# Design review: a nanobody against a Thermoplasmatales SCP2 domain-containing protein

The starting design was a 123-residue nanobody, modelled against a largely helical surface of an SCP2 domain-containing protein from Thermoplasmatales.

Target: MASSDILKEMIGQFSGNELVKKEIAGFDKTFQFSTTEGKDYFVTVTSGDVKFAEGKAPSASVTITGKDEVLSDLYLGKADPVMSYMSGKIKVSGDIMSATKIMGLLKKLKK

Starting design: EVQLVESGGGLVQPGGSLRLSCAASGFTFSSGHIIGWVRRAPGKGEELVAYIILDFDVTWYADSVKGRFTISADISKNTAYLQMNSLRVEDTAVYYCARSAGLGFSRSSSSYWGQGTLVTVSS

In silico complex, binder last:
């Protein structure tokens, strides 16, 4: 099960979620995800709207790189994002504070 | 001037409880900050015990403390807490509060660390 499929499905379920709306109000960022296997996809947050796309974004606020399985585990809540970063399983570049916010939100949603 | 000040340490018997506090000054806790507790037991290296991602109330705990320790924060008081229950002798350590630099904790100038508070669990 590809990490991109997991994230795309999760984003499709965010409609009407009050926690998501509250946390992303006024939050305009693009998050690039790149697997070490060569797959790229990104998420654009614009004016409270969250959109998924395959490929590379024209510009990205944050880039997150890791093995497909590691990214899948993060989205599913099976791995901790801070521990994954500290162990080198993911690399994060760009606006790290925005990455922290989105990782916290994703973890909250995967109960 | 940026400071983190721990308090609440002391001597407690096994099975007891303590609540540690970490008061920040010189900066304000804000959304996306990660506040953590790191401990150093006698003769051992540092162990990340718990962290919290502020404004999401997202927490993580080391396996050695799961179910016994609870991290929390009150942003309005600029303070983080570690509630420690069912304390064991092996929890004896100096406990440090830290604000992460990015996604990790380090003793570099980009991270802020307190001076520590001693917790001794002994009968």
């Amino acid at each position: 099960m590809a990490s991109s499929d997991i994230l795309k499905e999760m984003i499709g379920q965010f409609s009407g979620n009050e926690l998501v709306k509250k946390e992303i109000a006024g939050f305009d960022k693009t998050f690039q995800f790149s697997t070490t296997e060569g797959k790229d996809y990104f998420v654009t947050v614009t004016s409270g709207d969250v959109k998924f796309a395959e490929g590379k974004a024209p510009s990205a606020s944050v880039t997150i790189t890791g093995k497909d399985e590691v990214l899948s585990d993060l989205y599913l809540g099976k791995a901790d994002p801070v521990m994954s970063y500290m162990s080198g399983k993911i690399k994060v570049s760009g606006d790290i504070m925005s990455a922290t916010k989105i990782m916290g939100l994703l973890k909250k949603l995967k109960k | 001037e940026v400071q983190l000040v721990e308090s609440g340490g002391g001597l407690v018997q096994p099975g007891g409880s303590l609540r540690l506090s970490c008061a920040a000054s010189g900066f304000t806790f804000s959304s996306g900050h990660i506040i953590g507790w790191v401990r150093r037991a006698p003769g051992k290296g540092e162990e990340l015990v718990a962290y919290i991602i502020l404004d999401f109330d997202v927490t993580w705990y080391a396996d050695s403390v799961k179910g016994r320790f609870t991290i929390s924060a009150d942003i309005s008081k600029n303070t983080a807490y570690l509630q420690m229950n069912s304390l064991r002798v092996e929890d004896t350590a100096v406990y440090y509060c830290a604000r992460s630099a990015g996604l990790g904790f380090s003793r570099s100038s980009s991270s802020y660390w307190g001076q520590g508070t001693l917790v001794t669990v002994s009968s």

Numbering runs sequentially along each chain, without an antibody scheme. In the binder's CDR2, Tyr51 and Trp60 sat around target Asp80, while Phe56, Val58 and Thr59 lay along the target helix bearing Gly104 and Lys107. Leu103 of CDR3 met a hydrophobic patch. His33 and Ile34 of CDR1 touched target Met97 and Thr100 respectively, and framework Leu48 rested on target Met86.

All structures and effects of sequence changes were inferred by computation, not measured.

## 1. L103V

With L103V, predicted binding went down. Binder Leu103 had nestled among target Tyr85, Val92, Thr100 and Met103, whereas the mutant could not be placed reliably. Valine is also hydrophobic, but was probably too short to fill the patch.

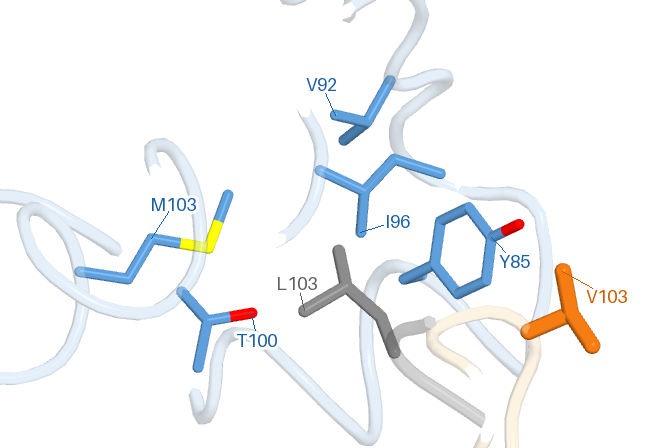
L103V overlaid on the earlier pose, with the old side chain gray, the new one orange and target Tyr85, Val92, Ile96, Thr100 and Met103 blue. The close-ups each come from a single predicted structure, whose polar contacts are dashed; the discussion ignores those that don't recur across predictions.

## 2. D55E

Modelling suggested that D55E greatly enhanced recognition of the target. Asp55 in CDR2 had lacked a consistent partner, but glutamate formed a salt bridge with target Lys101, despite lying near the target's similarly charged Glu23. The extra methylene probably supplied the reach. Binder Phe56 also gained target Lys108, while binder Val58 left target Gly104. The change was carried forward.

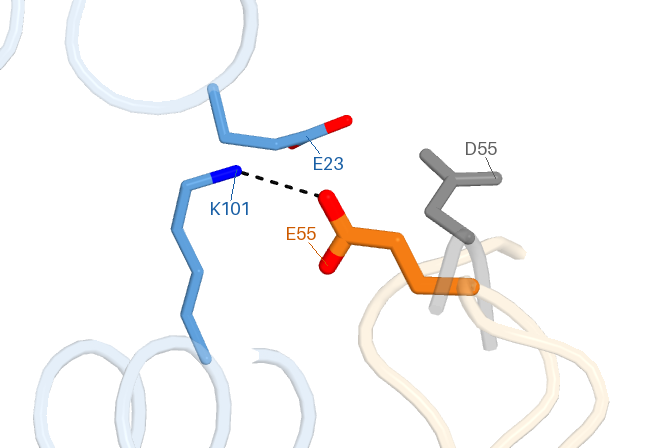
D55E beside target Glu23 and Lys101.

## 3. Y51M

Built into the best design so far, Y51M sharply loosened predicted binding. Binder Tyr51 had hydrogen-bonded to target Asp80 and leaned on both it and Val82; the mutant had no dependable pose. Methionine offers neither the hydroxyl nor the ring, and either loss could have mattered.

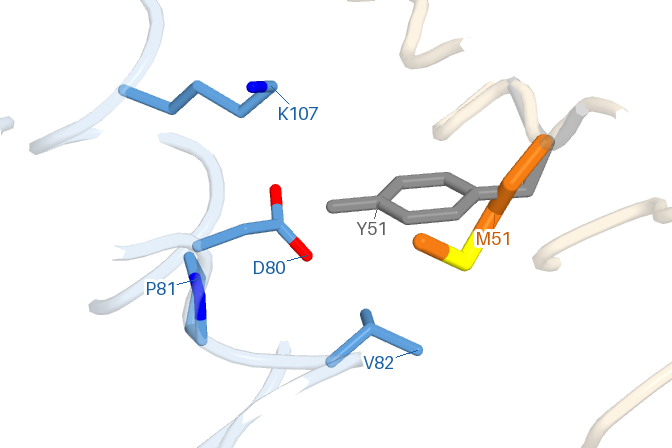
Y51M overlaid on the earlier pose, near target Asp80, Pro81, Val82 and Lys107.

## 4. L103Q

L103Q, when placed in the best design so far, shifted computed binding very unfavorably. The binder leucine's fit against the hydrophobic patch gave way to an uncertain arrangement. Glutamine has the length that valine lacked, but its polar amide was probably costly to bury there.

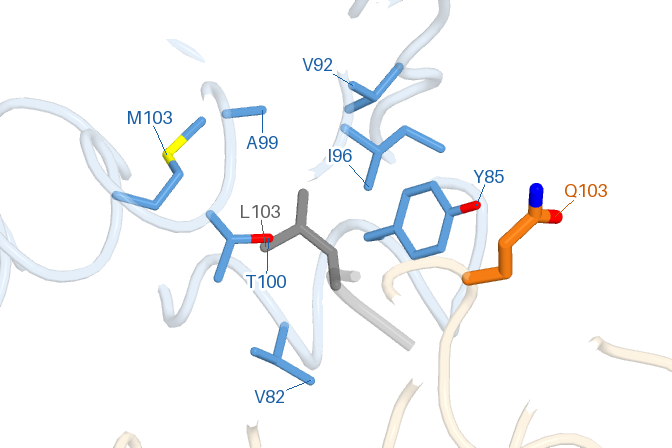
L103Q overlaid on the earlier pose, amid target residues including Tyr85, Val92, Thr100 and Met103.

## 5. F56D

F56D was predicted to bind far more loosely than the best design so far. Binder Phe56 had spanned target Glu23, Lys101, Gly104, Leu105 and Lys108, with a backbone hydrogen bond to the last. No trustworthy pose emerged with aspartate, which presumably covered too little surface and brought a negative charge toward target Glu23.

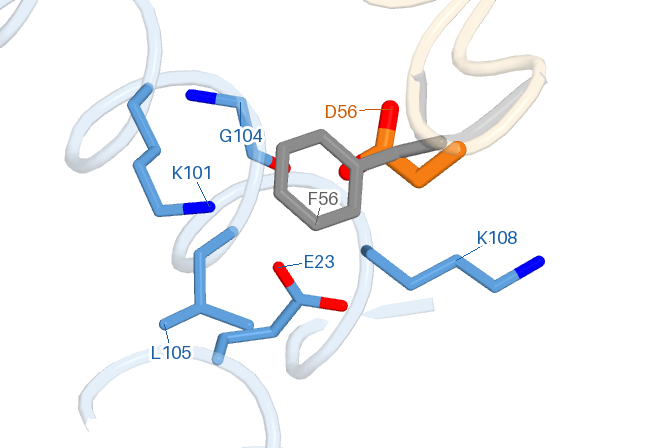
F56D overlaid on the earlier pose, with target Glu23, Lys101, Gly104, Leu105 and Lys108.

## 6. E55R

With E55R, predicted binding fell steeply. Binder Glu55 had paired with target Lys101, and the mutant's placement was unresolved. Arginine might in principle have suited target Glu23, so the result suggested that complementing the lysine mattered more.

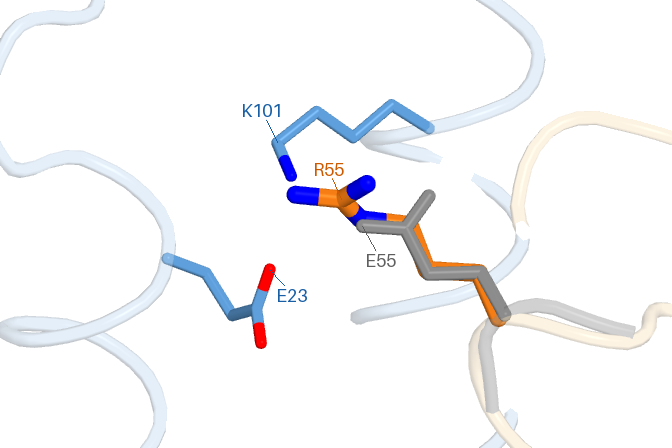
E55R overlaid on the earlier pose, beside target Glu23 and Lys101.

## 7. I53T

Modelling suggested that I53T severely hindered recognition. Ile53 in CDR2 had only grazed target Gly104, yet the mutant yielded no reliable complex. So slight a contact did not explain the loss, though the smaller, more polar threonine may have supported the loop less well.

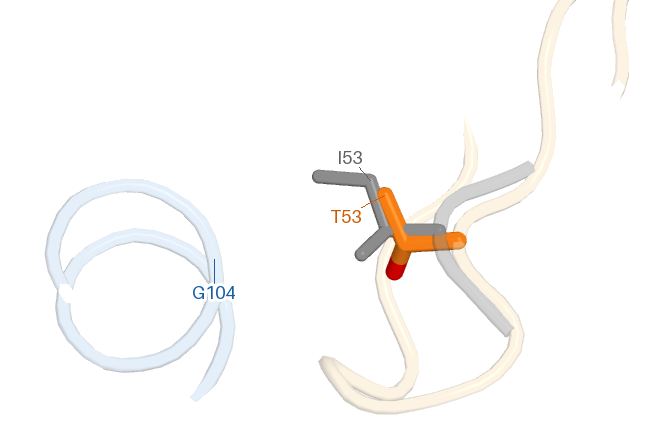
I53T overlaid on the earlier pose, near target Gly104.

## 8. F105I

Introduced into the best design so far, F105I greatly weakened predicted binding. Phe105 in CDR3 had lain against target Met86, which isoleucine only brushed. Aromatic rings pair well with methionine, and a compact branched chain probably could not replace that broad face.

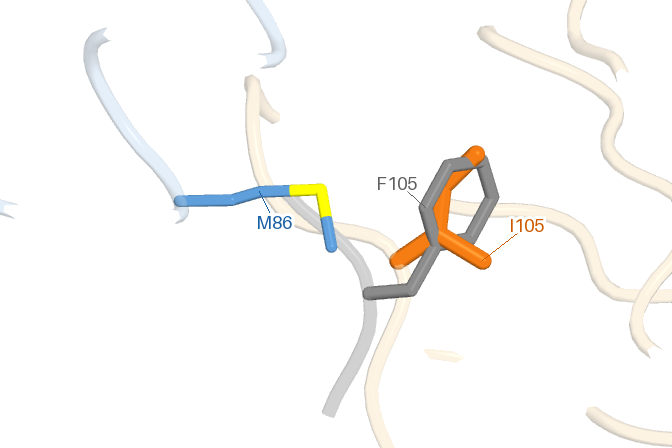
F105I next to target Met86.

## 9. F105P

F105P shifted computed binding far in the unfavorable direction. Proline met target Tyr85 and Gly88 in place of Met86. Binder Val38 gained target Met86, and binder Leu48 gained both it and Met83. Meanwhile, target Lys108 lost its backbone hydrogen bond with binder Phe56 and its contact with Val58, and binder Leu103 left target Tyr85. The framework's new contacts apparently did not compensate for those the loops gave up.

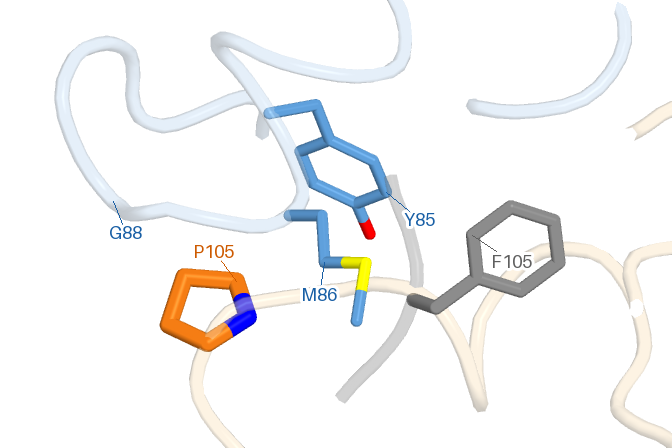
F105P with the old binder overlaid on the new pose, near target Tyr85, Met86 and Gly88.

## 10. V58Y

V58Y was expected to bind much more loosely than the best design so far. Binder Val58 had rested against target Lys107 and Lys108, but the tyrosine mutant found no convincing placement. The large ring may have been hard to accommodate beside that helix.

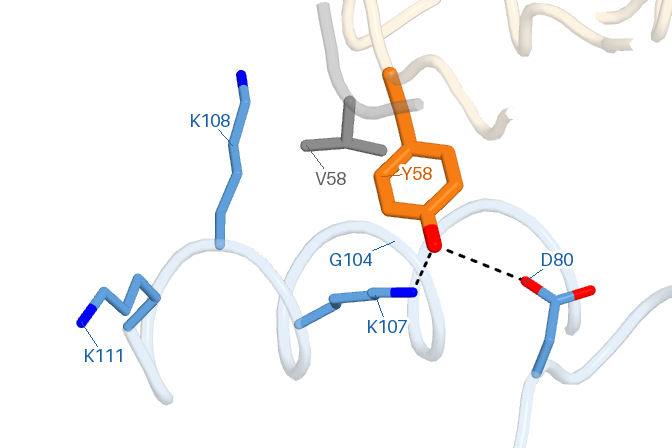
V58Y with target Asp80, Gly104, Lys107, Lys108 and Lys111.

## 11. I53M

With I53M, predicted binding went up. Binder Met53 settled onto target Gly104, which isoleucine had scarcely reached. Glycine leaves room on a helix surface, and a long, flexible side chain plausibly filled it. Binder Phe56 lost its backbone hydrogen bond to target Lys108, and binder Leu103 lost target Val92, but the change was kept alongside D55E.

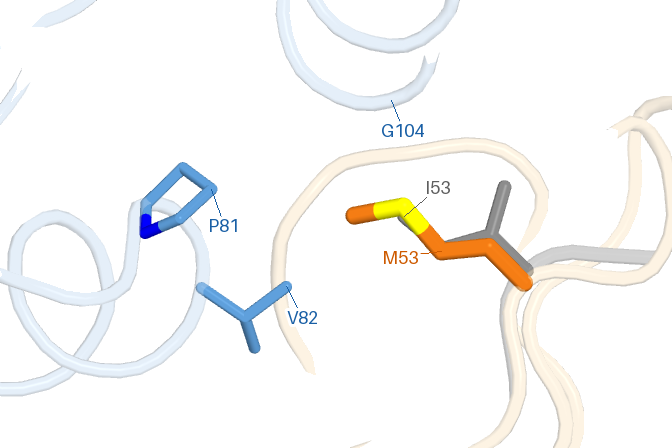
I53M with target Pro81, Val82 and Gly104.

## 12. G102H

Modelling suggested that G102H enhanced recognition. Gly102 in CDR3 had skimmed target Ile96, Met97 and Thr100, whereas histidine sat against Ile96. Neighboring binder Leu103 gained target Pro81 and Val82, plus a backbone hydrogen bond to Thr100. The benefit may therefore have come from both the ring and a better-seated loop. This change was also kept.

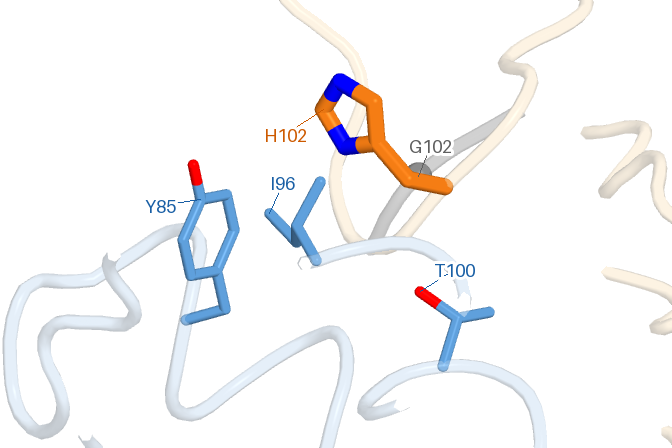
G102H with target Tyr85, Ile96 and Thr100.

## 13. M53L

Built into the best design so far, M53L greatly loosened predicted binding. Leucine still contacted target Gly104, and target Lys107 even gained a hydrogen bond with binder Tyr51 and a backbone one with binder Thr59. These contacts did not account for the loss. Since isoleucine, threonine and leucine all branch, methionine's unbranched shape may have been its advantage.

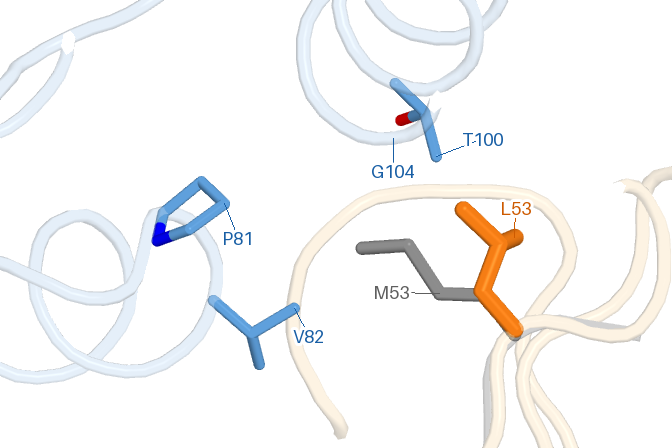
M53L with target Pro81, Val82, Thr100 and Gly104.

## 14. H102N

H102N, when placed in the best design so far, shifted computed binding strongly downward. Asparagine retained the contact with target Ile96, but binder Met53 lost target Gly104, and binder Leu103 lost target Pro81 and Val82. Histidine's ring thus seemed to help position other binder residues in a way that neither glycine nor asparagine did.

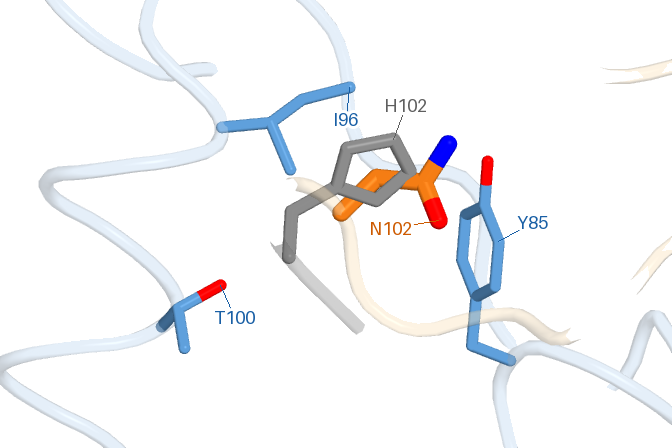
H102N with target Tyr85, Ile96 and Thr100.

## 15. Y51W

Y51W was predicted to bind far more weakly than the best design so far. Binder Tyr51 had engaged target Asp80 and Val82, while the mutant's pose remained uncertain. Tryptophan is aromatic but bulkier and, like methionine, lacks the hydroxyl, suggesting that tyrosine's shape or hydrogen bond was important.

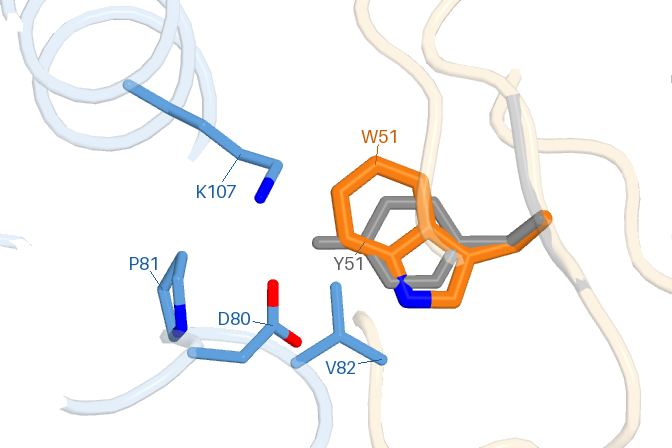
Y51W overlaid on the earlier pose, near target Asp80, Pro81, Val82 and Lys107.

## 16. E55D

With E55D, a return to the starting residue, predicted binding declined. Binder Asp55 lost the salt bridge to target Lys101 yet stayed close to the target's negative Glu23. This supported the inference that the acid needed glutamate's length.

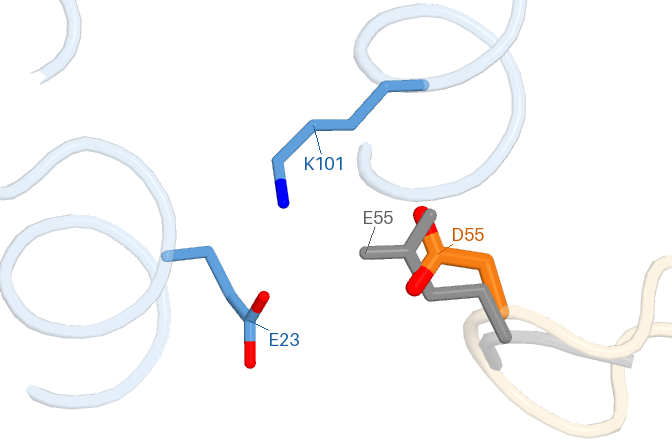
E55D beside target Glu23 and Lys101.

## What the predictions favor

The best design overall carried I53M/D55E/G102H. It was predicted to bind far better than the start, with a confidently modelled interface.

Final design: EVQLVESGGGLVQPGGSLRLSCAASGFTFSSGHIIGWVRRAPGKGEELVAYIMLEFDVTWYADSVKGRFTISADISKNTAYLQMNSLRVEDTAVYYCARSAHLGFSRSSSSYWGQGTLVTVSS

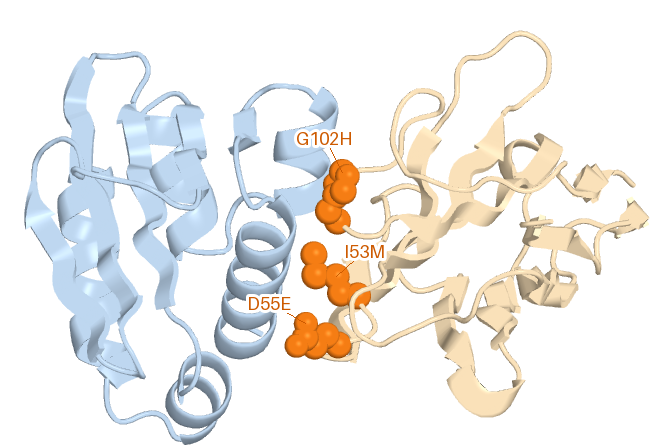
The whole final complex, with the target pale blue, the binder pale orange and side chains that differ from the start as orange spheres.

The predictions favored an interface carried by CDR2 and CDR3. In CDR2, that meant Tyr51 hydrogen-bonding to target Asp80, flexible Met53 over target Gly104, and an acid at 55 long enough to reach target Lys101. Aromatic Phe56 and compact Val58 lay along the same target helix. Binder Trp60 covered target Asp80 and Met83, but was never varied.

In CDR3, they favored the His102 ring against target Ile96, the full hydrophobic length of Leu103 among target Pro81, Val82, Tyr85, Thr100 and Met103, and aromatic Phe105 on target Met86.

On the binder, the predictions argued against methionine or tryptophan at 51, branched residues at 53, a shorter acid or positive charge at 55, a small acid at 56 and a bulky ring at 58. They likewise disfavored glycine or asparagine at 102, shorter or polar residues at 103, and loss of the aromatic ring at 105.